Interviewer: The target is the bacterial molybdopterin synthase sulfur carrier subunit: MNLTIKYYAFLRDKAGVSSEVIDVDIRTAEELYNLLNEKYQFQIDKSQLRVAVNDEFVDFNTSLVGNDKVVFIPPVAGG

The starting antibody Fv, numbered sequentially along each chain, is: VH: EVQLVESGGGLVKPGGSLKLSCAASGFTFSEYSMSWVRQTPEKRLEWVAMIRDDGGTTYYPDSVKGRFTISRDNAKNTLYLQMSSLRSEDTAMYYCARLQFTNLIEYWGQGTLVTVSS VL: DIQMTQSPASQSASLGESVTITCLASQTIPYGLAWYQQKPGKSPQLLIYAADFLADGVPSRFSGSGSGTKFSFKISSLQAEDFVSYYCQQYSGRRMTFGGGTKLEIK

The predicted pose of the binder on its target:
């Protein structure tokens, strides 16, 4: 599925981009985070983050669908 | 540094029109959703318009829907609010706002005063 | 729309004391709640986002907590510059709404 990811704060620094469109075979926001955490080495547990999908805060177990916009929201001290 | 500078406020009679502008600098304007928020004389804060960074999606509360139009010109780094059919209850300080993390107001401008009075 | 009921509307306190301001949401919201400070004649400034995350450069005497319908904002060891106005804002959906504000006055 195609997803749009926006990065802020230290997540943006680690990813090296402000946003990206990716084509991945995953089911949940948690699975997406695990994939990106491995790729970019964010080195922060999802319990220290918030996640929003299409401008709404959701749980990490939320199912994703194609063309979703996903934002991971870090604490400030992580920058 | 992030800067948002509003202009175009003033005194207008009920039923009149006004167009507000917000000049943005210090960031990549096209990457951020933007909003207008007003503060009434009673110090109440009210959201009045939002435009997404996808270039066209807009949202309004019922209190201004059909009377206010938010727009943006990414080439000029400028946000606009076209106001029409103005009422005395539209009297407020109007703030330009940069949104982050969905609809969080991260930065506020200095404001421009709109007074609707006979 | 989600109504935000902020209390108290005003509060008197002394330097060095702690104060707590509350916002109640008309329905459950996850973490999409922010707190702003507004000095007289100035625009609001972000202090807390996502209910309990401190914005960049904000002193640690400010903190947020809560979930669901009840959210709290606390200032520990009040400083002279803290006696200004505070607002909550929900942004858990597309239609943001604000609390009515709290004016903090020095005793």
């Amino acid at each position: 599925m195609n997803l749009t990811i926006k990065y802020y704060a230290f997540l943006r620094d680690k990813a090296g981009v402000s946003s990206e469109v990716i084509d991945v075979d995953i089911r949940t926001a948690e699975e997406l985070y695990n994939l990106l955490n491995e790729k970019y080495q964010f080195q922060i547990d999802k319990s220290q983050l918030r996640v929003a999908v299409n401008d709404e805060f959701v749980d990490f177990n939320t199912s994703l669908v194609g063309n979703d916009k996903v934002v991971f929201i870090p604490p400030v001290a992580g920058g | 540094e992030v800067q948002l500078v509003e202009s175009g406020g003033g005194l207008v009679k009920p039923g009149g029109s006004l167009k507000l502008s917000c000049a943005a600098s210090g960031f990549t304007f096209s990457e951020y959703s933007m909003s207008w928020v007003r503060q009434t004389p009673e110090k109440r804060l009210e959201w009045v318009a939002m435009i997404r960074d996808d270039g066209g999606t807009t949202y309004y509360p019922d209190s201004v829907k059909g009377r206010f139009t938010i727009s943006r010109d990414n080439a000029k780094n400028t946000l606009y609010l076209q106001m029409s059919s103005l009422r005395s209850e539209d009297t407020a300080m109007y703030y330009c706002a940069r949104l982050q993390f969905t609809n969080l107001i991260e930065y506020w401008g200095q404001g421009t005063l709109v007074t609707v009075s006979s | 729309d989600i109504q935000m009921t902020q209390s108290p509307a005003s509060q008197s306190a002394s330097l060095g004391e702690s104060v707590t301001i509350t916002c109640l949401a008309s329905q459950t919201i996850p973490y999409g709640l922010a707190w702003y400070q507004q000095k007289p004649g100035k625009s609001p400034q972000l202090l807390i986002y996502a209910a309990d995350f401190l914005a960049d450069g904000v002193p640690s005497r400010f903190s947020g907590s809560g979930s669901g319908t009840k959210f709290s904002f606390k200032i520990s060891s009040l400083q002279a510059e803290d006696f200004v106005s505070y607002y909550c804002q929900q942004y858990s959906g597309r239609r943001m709404t604000f609390g009515g504000g709290t004016k903090l006055e020095i005793k």

Designer: Every structure and binding outcome here comes from prediction, and none is measured.

Interviewer: The first trial pairs VL Y31G with VL F53W. Tyr31 lies against the target's Arg50 and Phe57, and Phe53 against its Arg50, Ile73, Pro74 and Pro75. Should this variant bind worse than the starting design?

Designer: Yes, it is predicted to bind worse, and no reliable bound arrangement emerges. Glycine removes a ring and tryptophan enlarges one, so lost packing, crowding or both could be responsible.

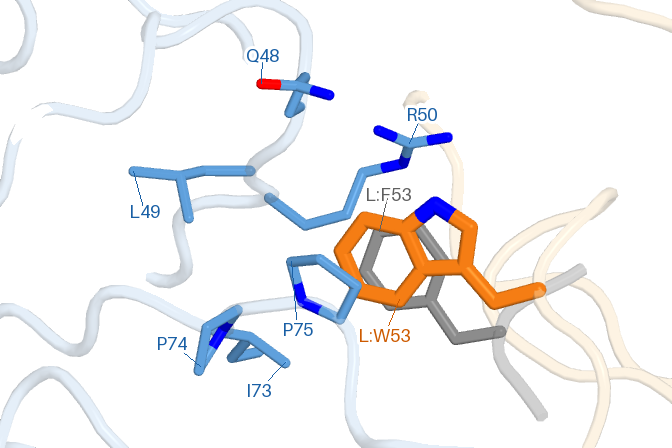
VL F53W near target Arg50, Ile73, Pro74 and Pro75, with the old side chain gray, the new one orange and target residues blue. Only one of the repeated predictions is pictured each time, with dashes for its possible hydrogen bonds; the discussion ignores those that don't recur across predictions.

Interviewer: VL Y31R replaces that same tyrosine, which covers target Arg50 and Phe57. What is the binding consequence?

Designer: Decline, and the predicted drop is large. The complex is too uncertain to show new contacts, but a positive charge probably sits poorly beside target Arg50, where an aromatic face could stack.

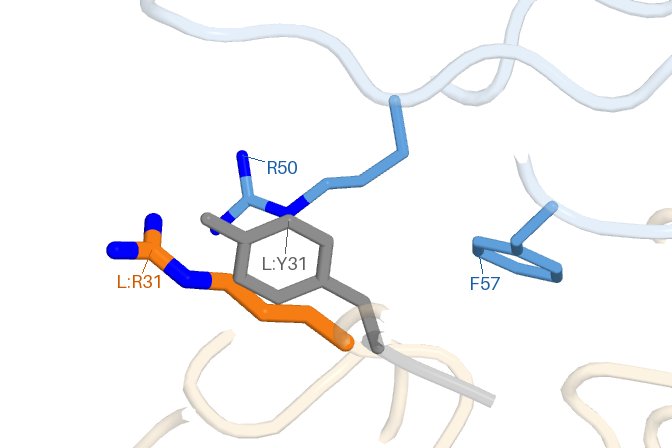
VL Y31R beside target Arg50 and Phe57.

Interviewer: VL F53L changes the ring resting on target Arg50, Ile73, Pro74 and Pro75. Which direction does affinity move?

Designer: Downward, in the prediction, so the starting design remains the incumbent. There is no trustworthy placement to inspect. Leucine is still hydrophobic, which suggests that this patch also needs the breadth of a flat ring.

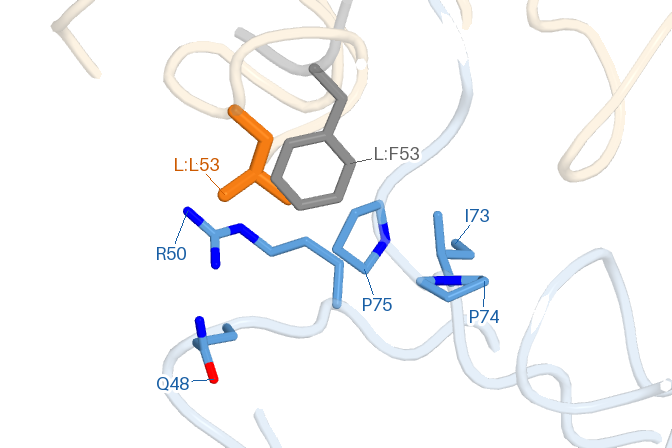
VL F53L among target Arg50, Ile73, Pro74 and Pro75.

Interviewer: Next come VL P30Y and VL D56S. Pro30 contacts target Phe57, while Asp56 only grazes target Val76. Would this variant outcompete the incumbent?

Designer: Plausibly it would. Predicted binding is far better, and both swaps carry forward. VL Tyr30 spans target Phe57, Val58 and Asp59, while VL Ser56 just brushes target Ala77. VH Asn103 and VL Ser92 gain hydrogen bonds to the target backbone at Asp55 and Phe57 respectively, and VL Arg94 forms a salt bridge with target Glu56. VH Glu31 loses its backbone hydrogen bond to target Lys6, and VH Phe101 leaves target Pro74. The tyrosine's wider reach is an appealing explanation, but neither swap is tried alone.

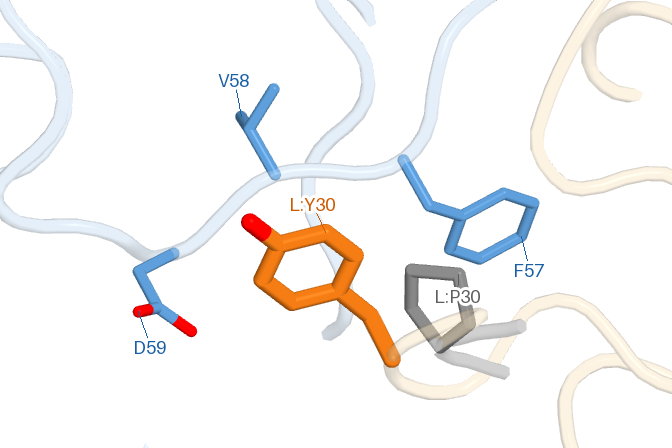
VL P30Y alongside target Phe57, Val58 and Asp59.

Interviewer: VH D53N alters an aspartate that forms a salt bridge with target Lys6. Is that an improvement or a regression?

Designer: A predicted regression. Asn53 hardly reaches the lysine. VL Phe53 also loses target Ile73, and VL Arg94 loses its bridge to target Glu56. Asparagine is about the size of aspartate but neutral, so the missing charge is the likely cause.

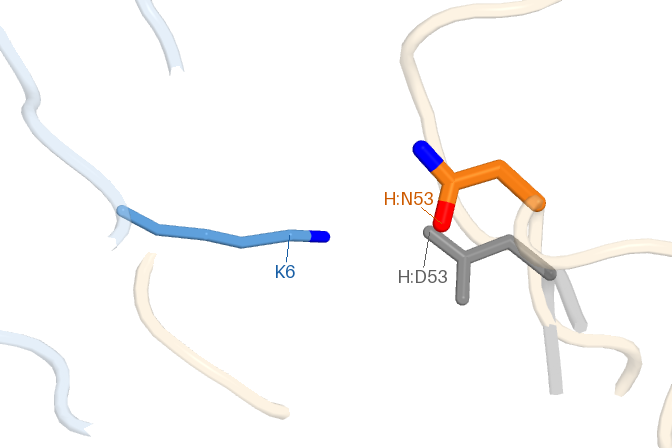
VH D53N beside target Lys6.

Interviewer: Now VL Y31R comes with VL Y49P. Tyr31 meets target Arg50 and Phe57. Tyr49, a framework residue, rests on target Ile73 and Val76 and hydrogen-bonds to the backbone of Pro74 and Val76. Should we expect weaker binding than the incumbent's?

Designer: Yes, far weaker by prediction, with no dependable complex. Y31R is already damaging alone, so proline's share is unclear, though it cannot supply the tyrosine's ring or hydroxyl.

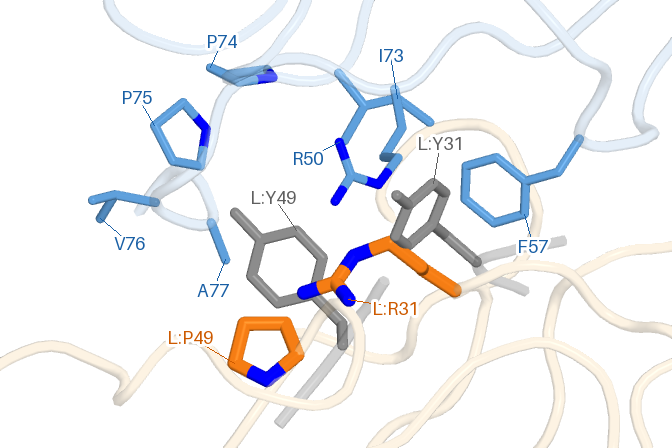
VL Y49P and VL Y31R with target Arg50, Phe57, Ile73, Pro74 and Val76.

Interviewer: VL F53L returns with VL Y91L. In the incumbent, Phe53 touches target Leu49, Arg50, Ile73, Pro74 and Pro75, and Tyr91 touches target Phe57. How would you sum up the effect?

Designer: A steep decline in computed binding. Leu53 keeps only Pro75, while Leu91 still meets Phe57. That target phenylalanine gains VH Thr102 but loses VL Tyr31 and its backbone bond with VL Ser92, and VH Asn103 loses its bond to target Asp55. The leucines probably fill the interface less well than the rings, though their shares cannot be separated here.

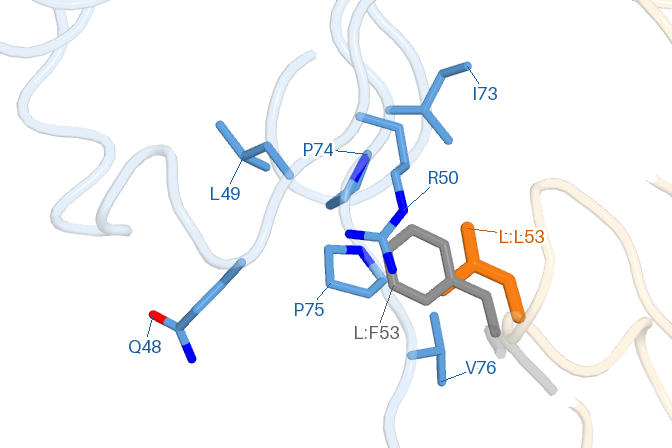
VL F53L with target Leu49, Arg50, Ile73, Pro74 and Pro75.

Interviewer: VL Y31W puts a larger ring where tyrosine meets target Arg50 and Phe57. Which way does affinity go?

Designer: Downward, as modelled. Tryptophan keeps both partners, but the hydrogen bond from VH Asn103 to the backbone of target Asp55 disappears. The extra bulk may shift the fit, since the local contacts alone don't explain the drop.

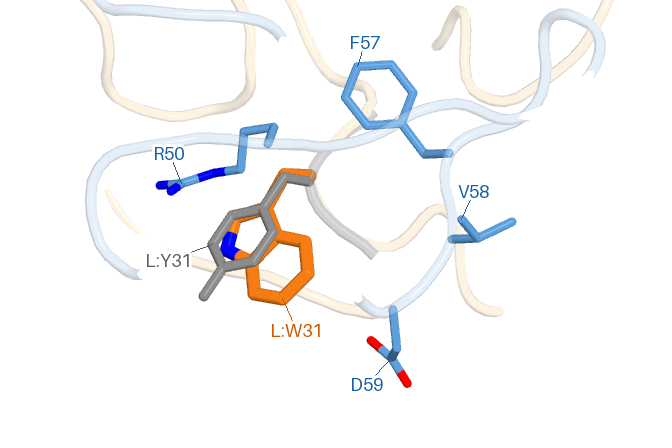
VL Y31W near target Arg50, Phe57, Val58 and Asp59.

Interviewer: Take VL Y49L with VL F53Y. Tyr49 holds target Ile73, Pro74 and Val76, and Phe53 covers target Leu49, Arg50 and Ile73 through Pro75. Would this variant beat the incumbent to the target?

Designer: No, it is predicted to lose badly, and its position on the target is unresolved. Leucine's side chain cannot make hydrogen bonds, and the added hydroxyl at VL position 53 may be hard to accommodate. Either could contribute.

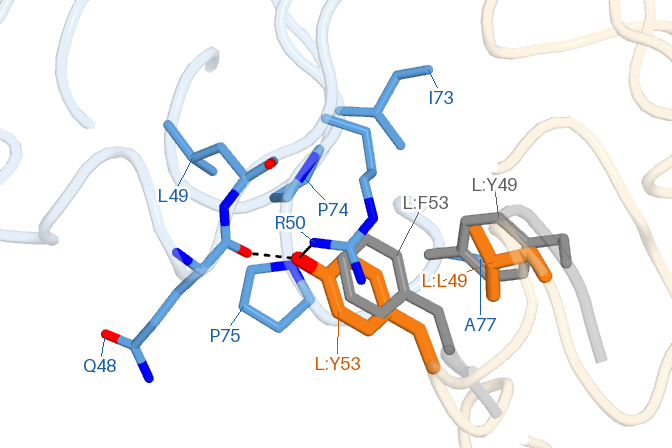
VL F53Y and VL Y49L with target Leu49, Arg50, Ile73, Pro74 and Pro75.

Interviewer: VL Y31R appears alone again, now next to VL Tyr30, replacing the ring on target Arg50 and Phe57. Is it a step forward or back?

Designer: A long step back in predicted binding, again without a credible complex. The neighbouring tyrosine apparently cannot make up for a lost ring and a positive charge near target Arg50.

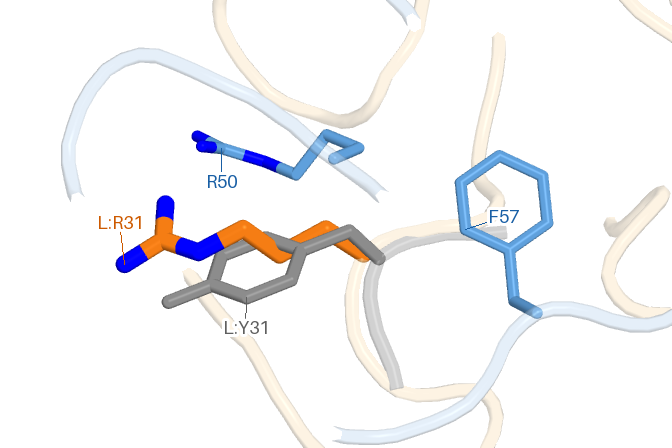
VL Y31R with target Arg50 and Phe57.

Interviewer: VL Y31F removes only the hydroxyl from that ring against target Arg50 and Phe57. Should it bind worse?

Designer: No, it is expected to bind about the same, and the incumbent stays. Phenylalanine retains both contacts. Taken with the other swaps here, this suggests that a six-membered aromatic ring matters and the hydroxyl is dispensable.

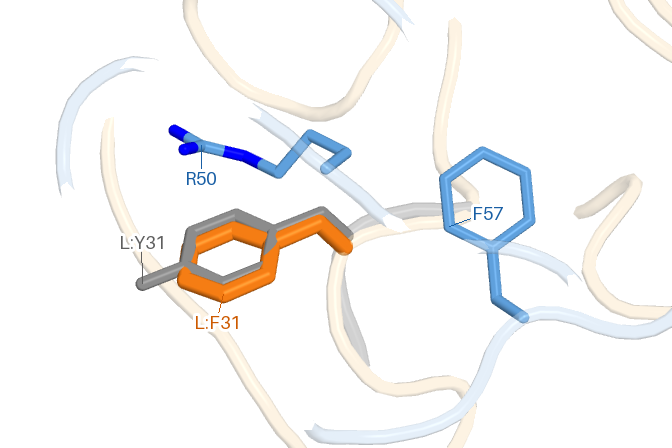
VL Y31F next to target Arg50 and Phe57.

Interviewer: VL G93D adds a side chain where glycine skims target Asp55 and Glu56. What is the effect on binding?

Designer: None to speak of in the prediction, so glycine stays. Asp93 settles against target Glu56, which loses its salt bridge with VL Arg94. VH Arg52 now packs against target Asp55 and is no longer close to the like-charged target Lys69. The gains and losses may cancel.

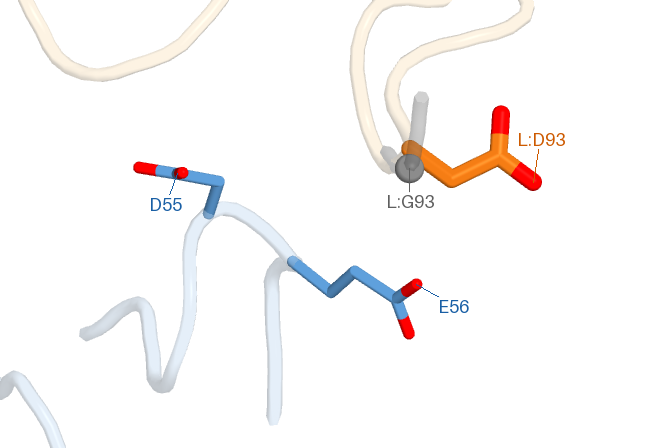
VL G93D near target Asp55 and Glu56.

Interviewer: VL R94N replaces the arginine that forms that salt bridge with target Glu56. Where does affinity move?

Designer: Upward, by prediction, making this the incumbent. Asn94 lies against target Asp55, VH Phe101 regains target Pro74, and VH Thr102 picks up target Val71. VL Ser92 now bonds to the backbone of target Phe57 through its side chain instead of its backbone. VH Asn103 loses its bond to target Asp55, and VL Phe53 loses target Ile73. A shorter, neutral residue may let the surrounding loops settle better, outweighing the salt bridge.

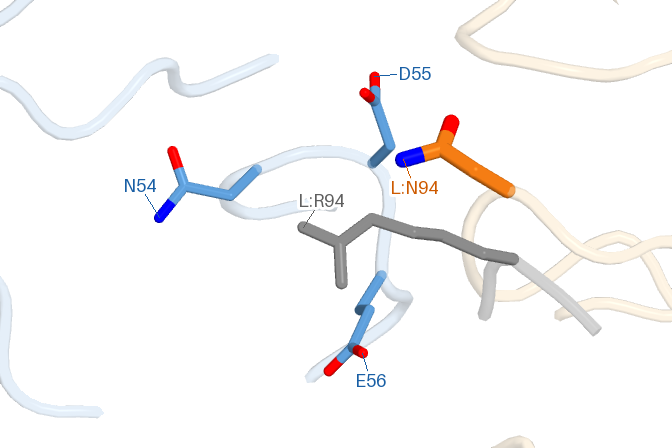
VL R94N beside target Asn54, Asp55 and Glu56.

Interviewer: VH T102V changes the threonine touching target Asp55 and Val71. Would it outcompete the incumbent?

Designer: Plausibly not. They look evenly matched in the prediction, and threonine stays. Valine has nearly the same shape and keeps both contacts, so the hydroxyl probably adds little.

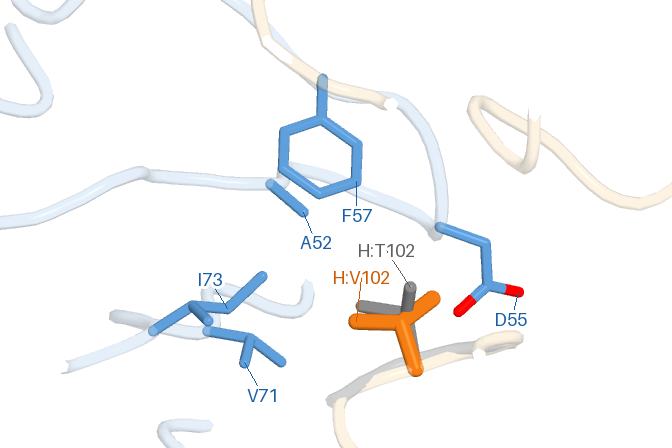
VH T102V among target Ala52, Asp55, Phe57, Val71 and Ile73.

Interviewer: VH F101M replaces a ring contacting target Tyr8, Ile73, Pro74 and Ala77. Is that an improvement or a regression?

Designer: An improvement in modelled binding, and it carries forward. Methionine keeps only Tyr8 and Ile73, while VL Phe53 recovers target Ile73 and VL Asn94 slips off target Asp55. A flexible hydrophobic chain may share the space around Ile73 more comfortably than a rigid ring.

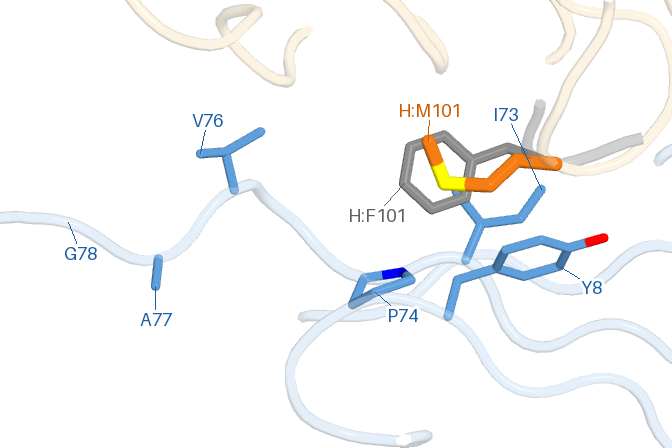
VH F101M with target Tyr8, Ile73, Pro74 and Ala77.

Interviewer: VL D52Y changes the aspartate that makes a salt bridge with target Arg50. Should this bind worse than the incumbent?

Designer: Yes, predicted binding is far worse, and no convincing complex forms. The aspartate probably balances the arginine's charge while nearby VL rings pack around it. Tyrosine removes that charge and adds bulk.

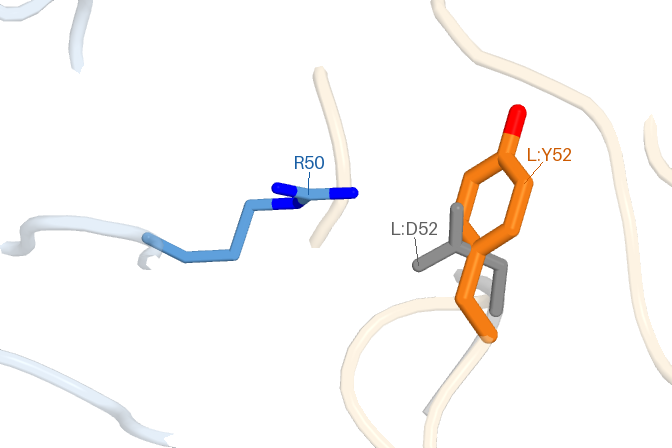
VL D52Y beside target Arg50.

Interviewer: VL A50Y enlarges an alanine that lightly touches target Arg50, Phe57 and Ile73. What is your verdict?

Designer: Decline, and a severe one as computed. The binder's placement is uncertain, but the alanine sits amid target residues already covered by other side chains, so there is probably no room for another ring.

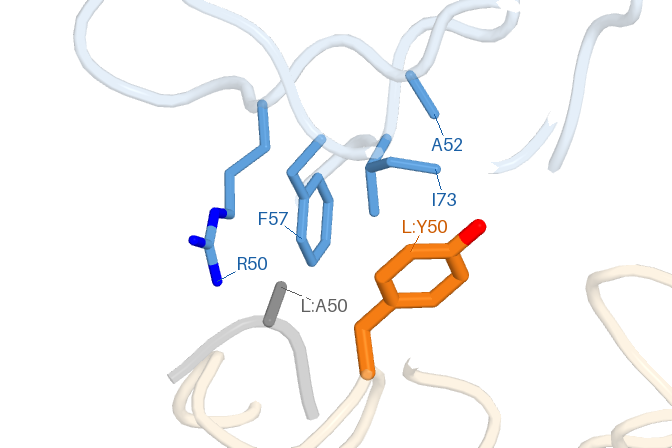
VL A50Y amid target Arg50, Ala52, Phe57 and Ile73.

Interviewer: VH T102R comes with VL L54F. Thr102 rests on target Asp55 and Val71, and Leu54 has only glancing contact with target Val76. Which direction does affinity take?

Designer: Sharply downward in the prediction, with no reliable structure to read. Arginine might be too long for the threonine's space despite the nearby negative charge, but the phenylalanine could also be responsible.

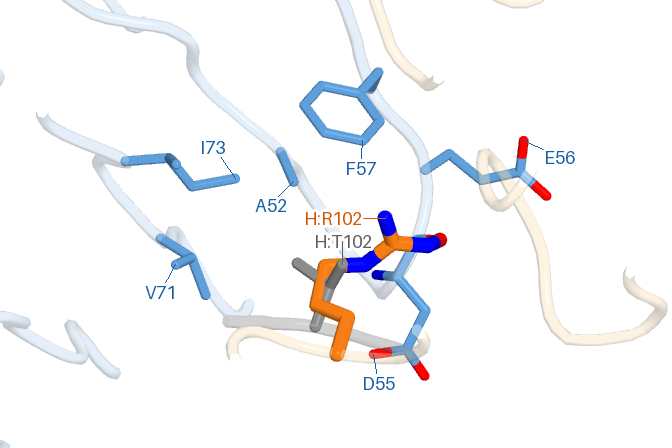
VH T102R near target Asp55, Glu56, Phe57 and Val71.

Interviewer: Which design comes out best overall?

Designer: The one carrying VL P30Y, VL D56S, VL R94N and VH F101M. It has a confidently modelled interface and is predicted to bind far better than the start: VH: EVQLVESGGGLVKPGGSLKLSCAASGFTFSEYSMSWVRQTPEKRLEWVAMIRDDGGTTYYPDSVKGRFTISRDNAKNTLYLQMSSLRSEDTAMYYCARLQMTNLIEYWGQGTLVTVSS VL: DIQMTQSPASQSASLGESVTITCLASQTIYYGLAWYQQKPGKSPQLLIYAADFLASGVPSRFSGSGSGTKFSFKISSLQAEDFVSYYCQQYSGNRMTFGGGTKLEIK

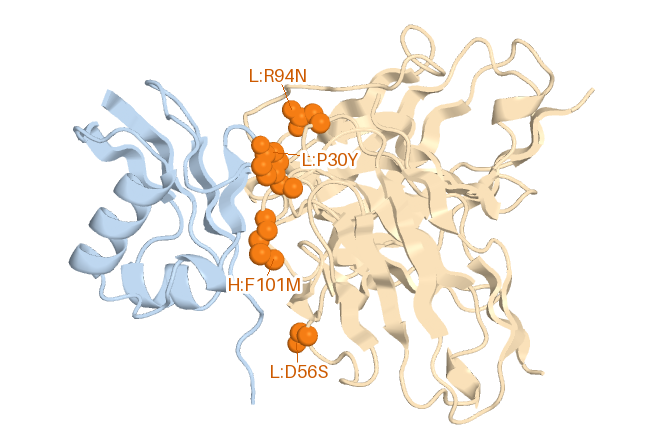
The whole final complex, with the target pale blue, the binder pale orange and side chains that differ from the start as orange spheres.

Interviewer: What does this target want from a binder?

Designer: The predictions favor aromatic cover over target Arg50, Phe57 and the stretch from Ile73 to Val76. That comes from VL Tyr30, Tyr49, Phe53 and Tyr91, plus tyrosine or phenylalanine at VL position 31. The evidence for positions 30, 49 and 91 is less direct, because they change only in paired swaps.

They also favor acidic partners for the target's positive charges, with VL Asp52 facing Arg50 and VH Asp53 facing Lys6. Flexible, hydrophobic methionine suits VH position 101, compact threonine or valine suits VH position 102, and neutral asparagine does better than arginine at VL position 94.

They argue against removing either acid, putting arginine or tryptophan at VL position 31, trading VL Phe53 for leucine, or placing a bulky ring at VL Ala50.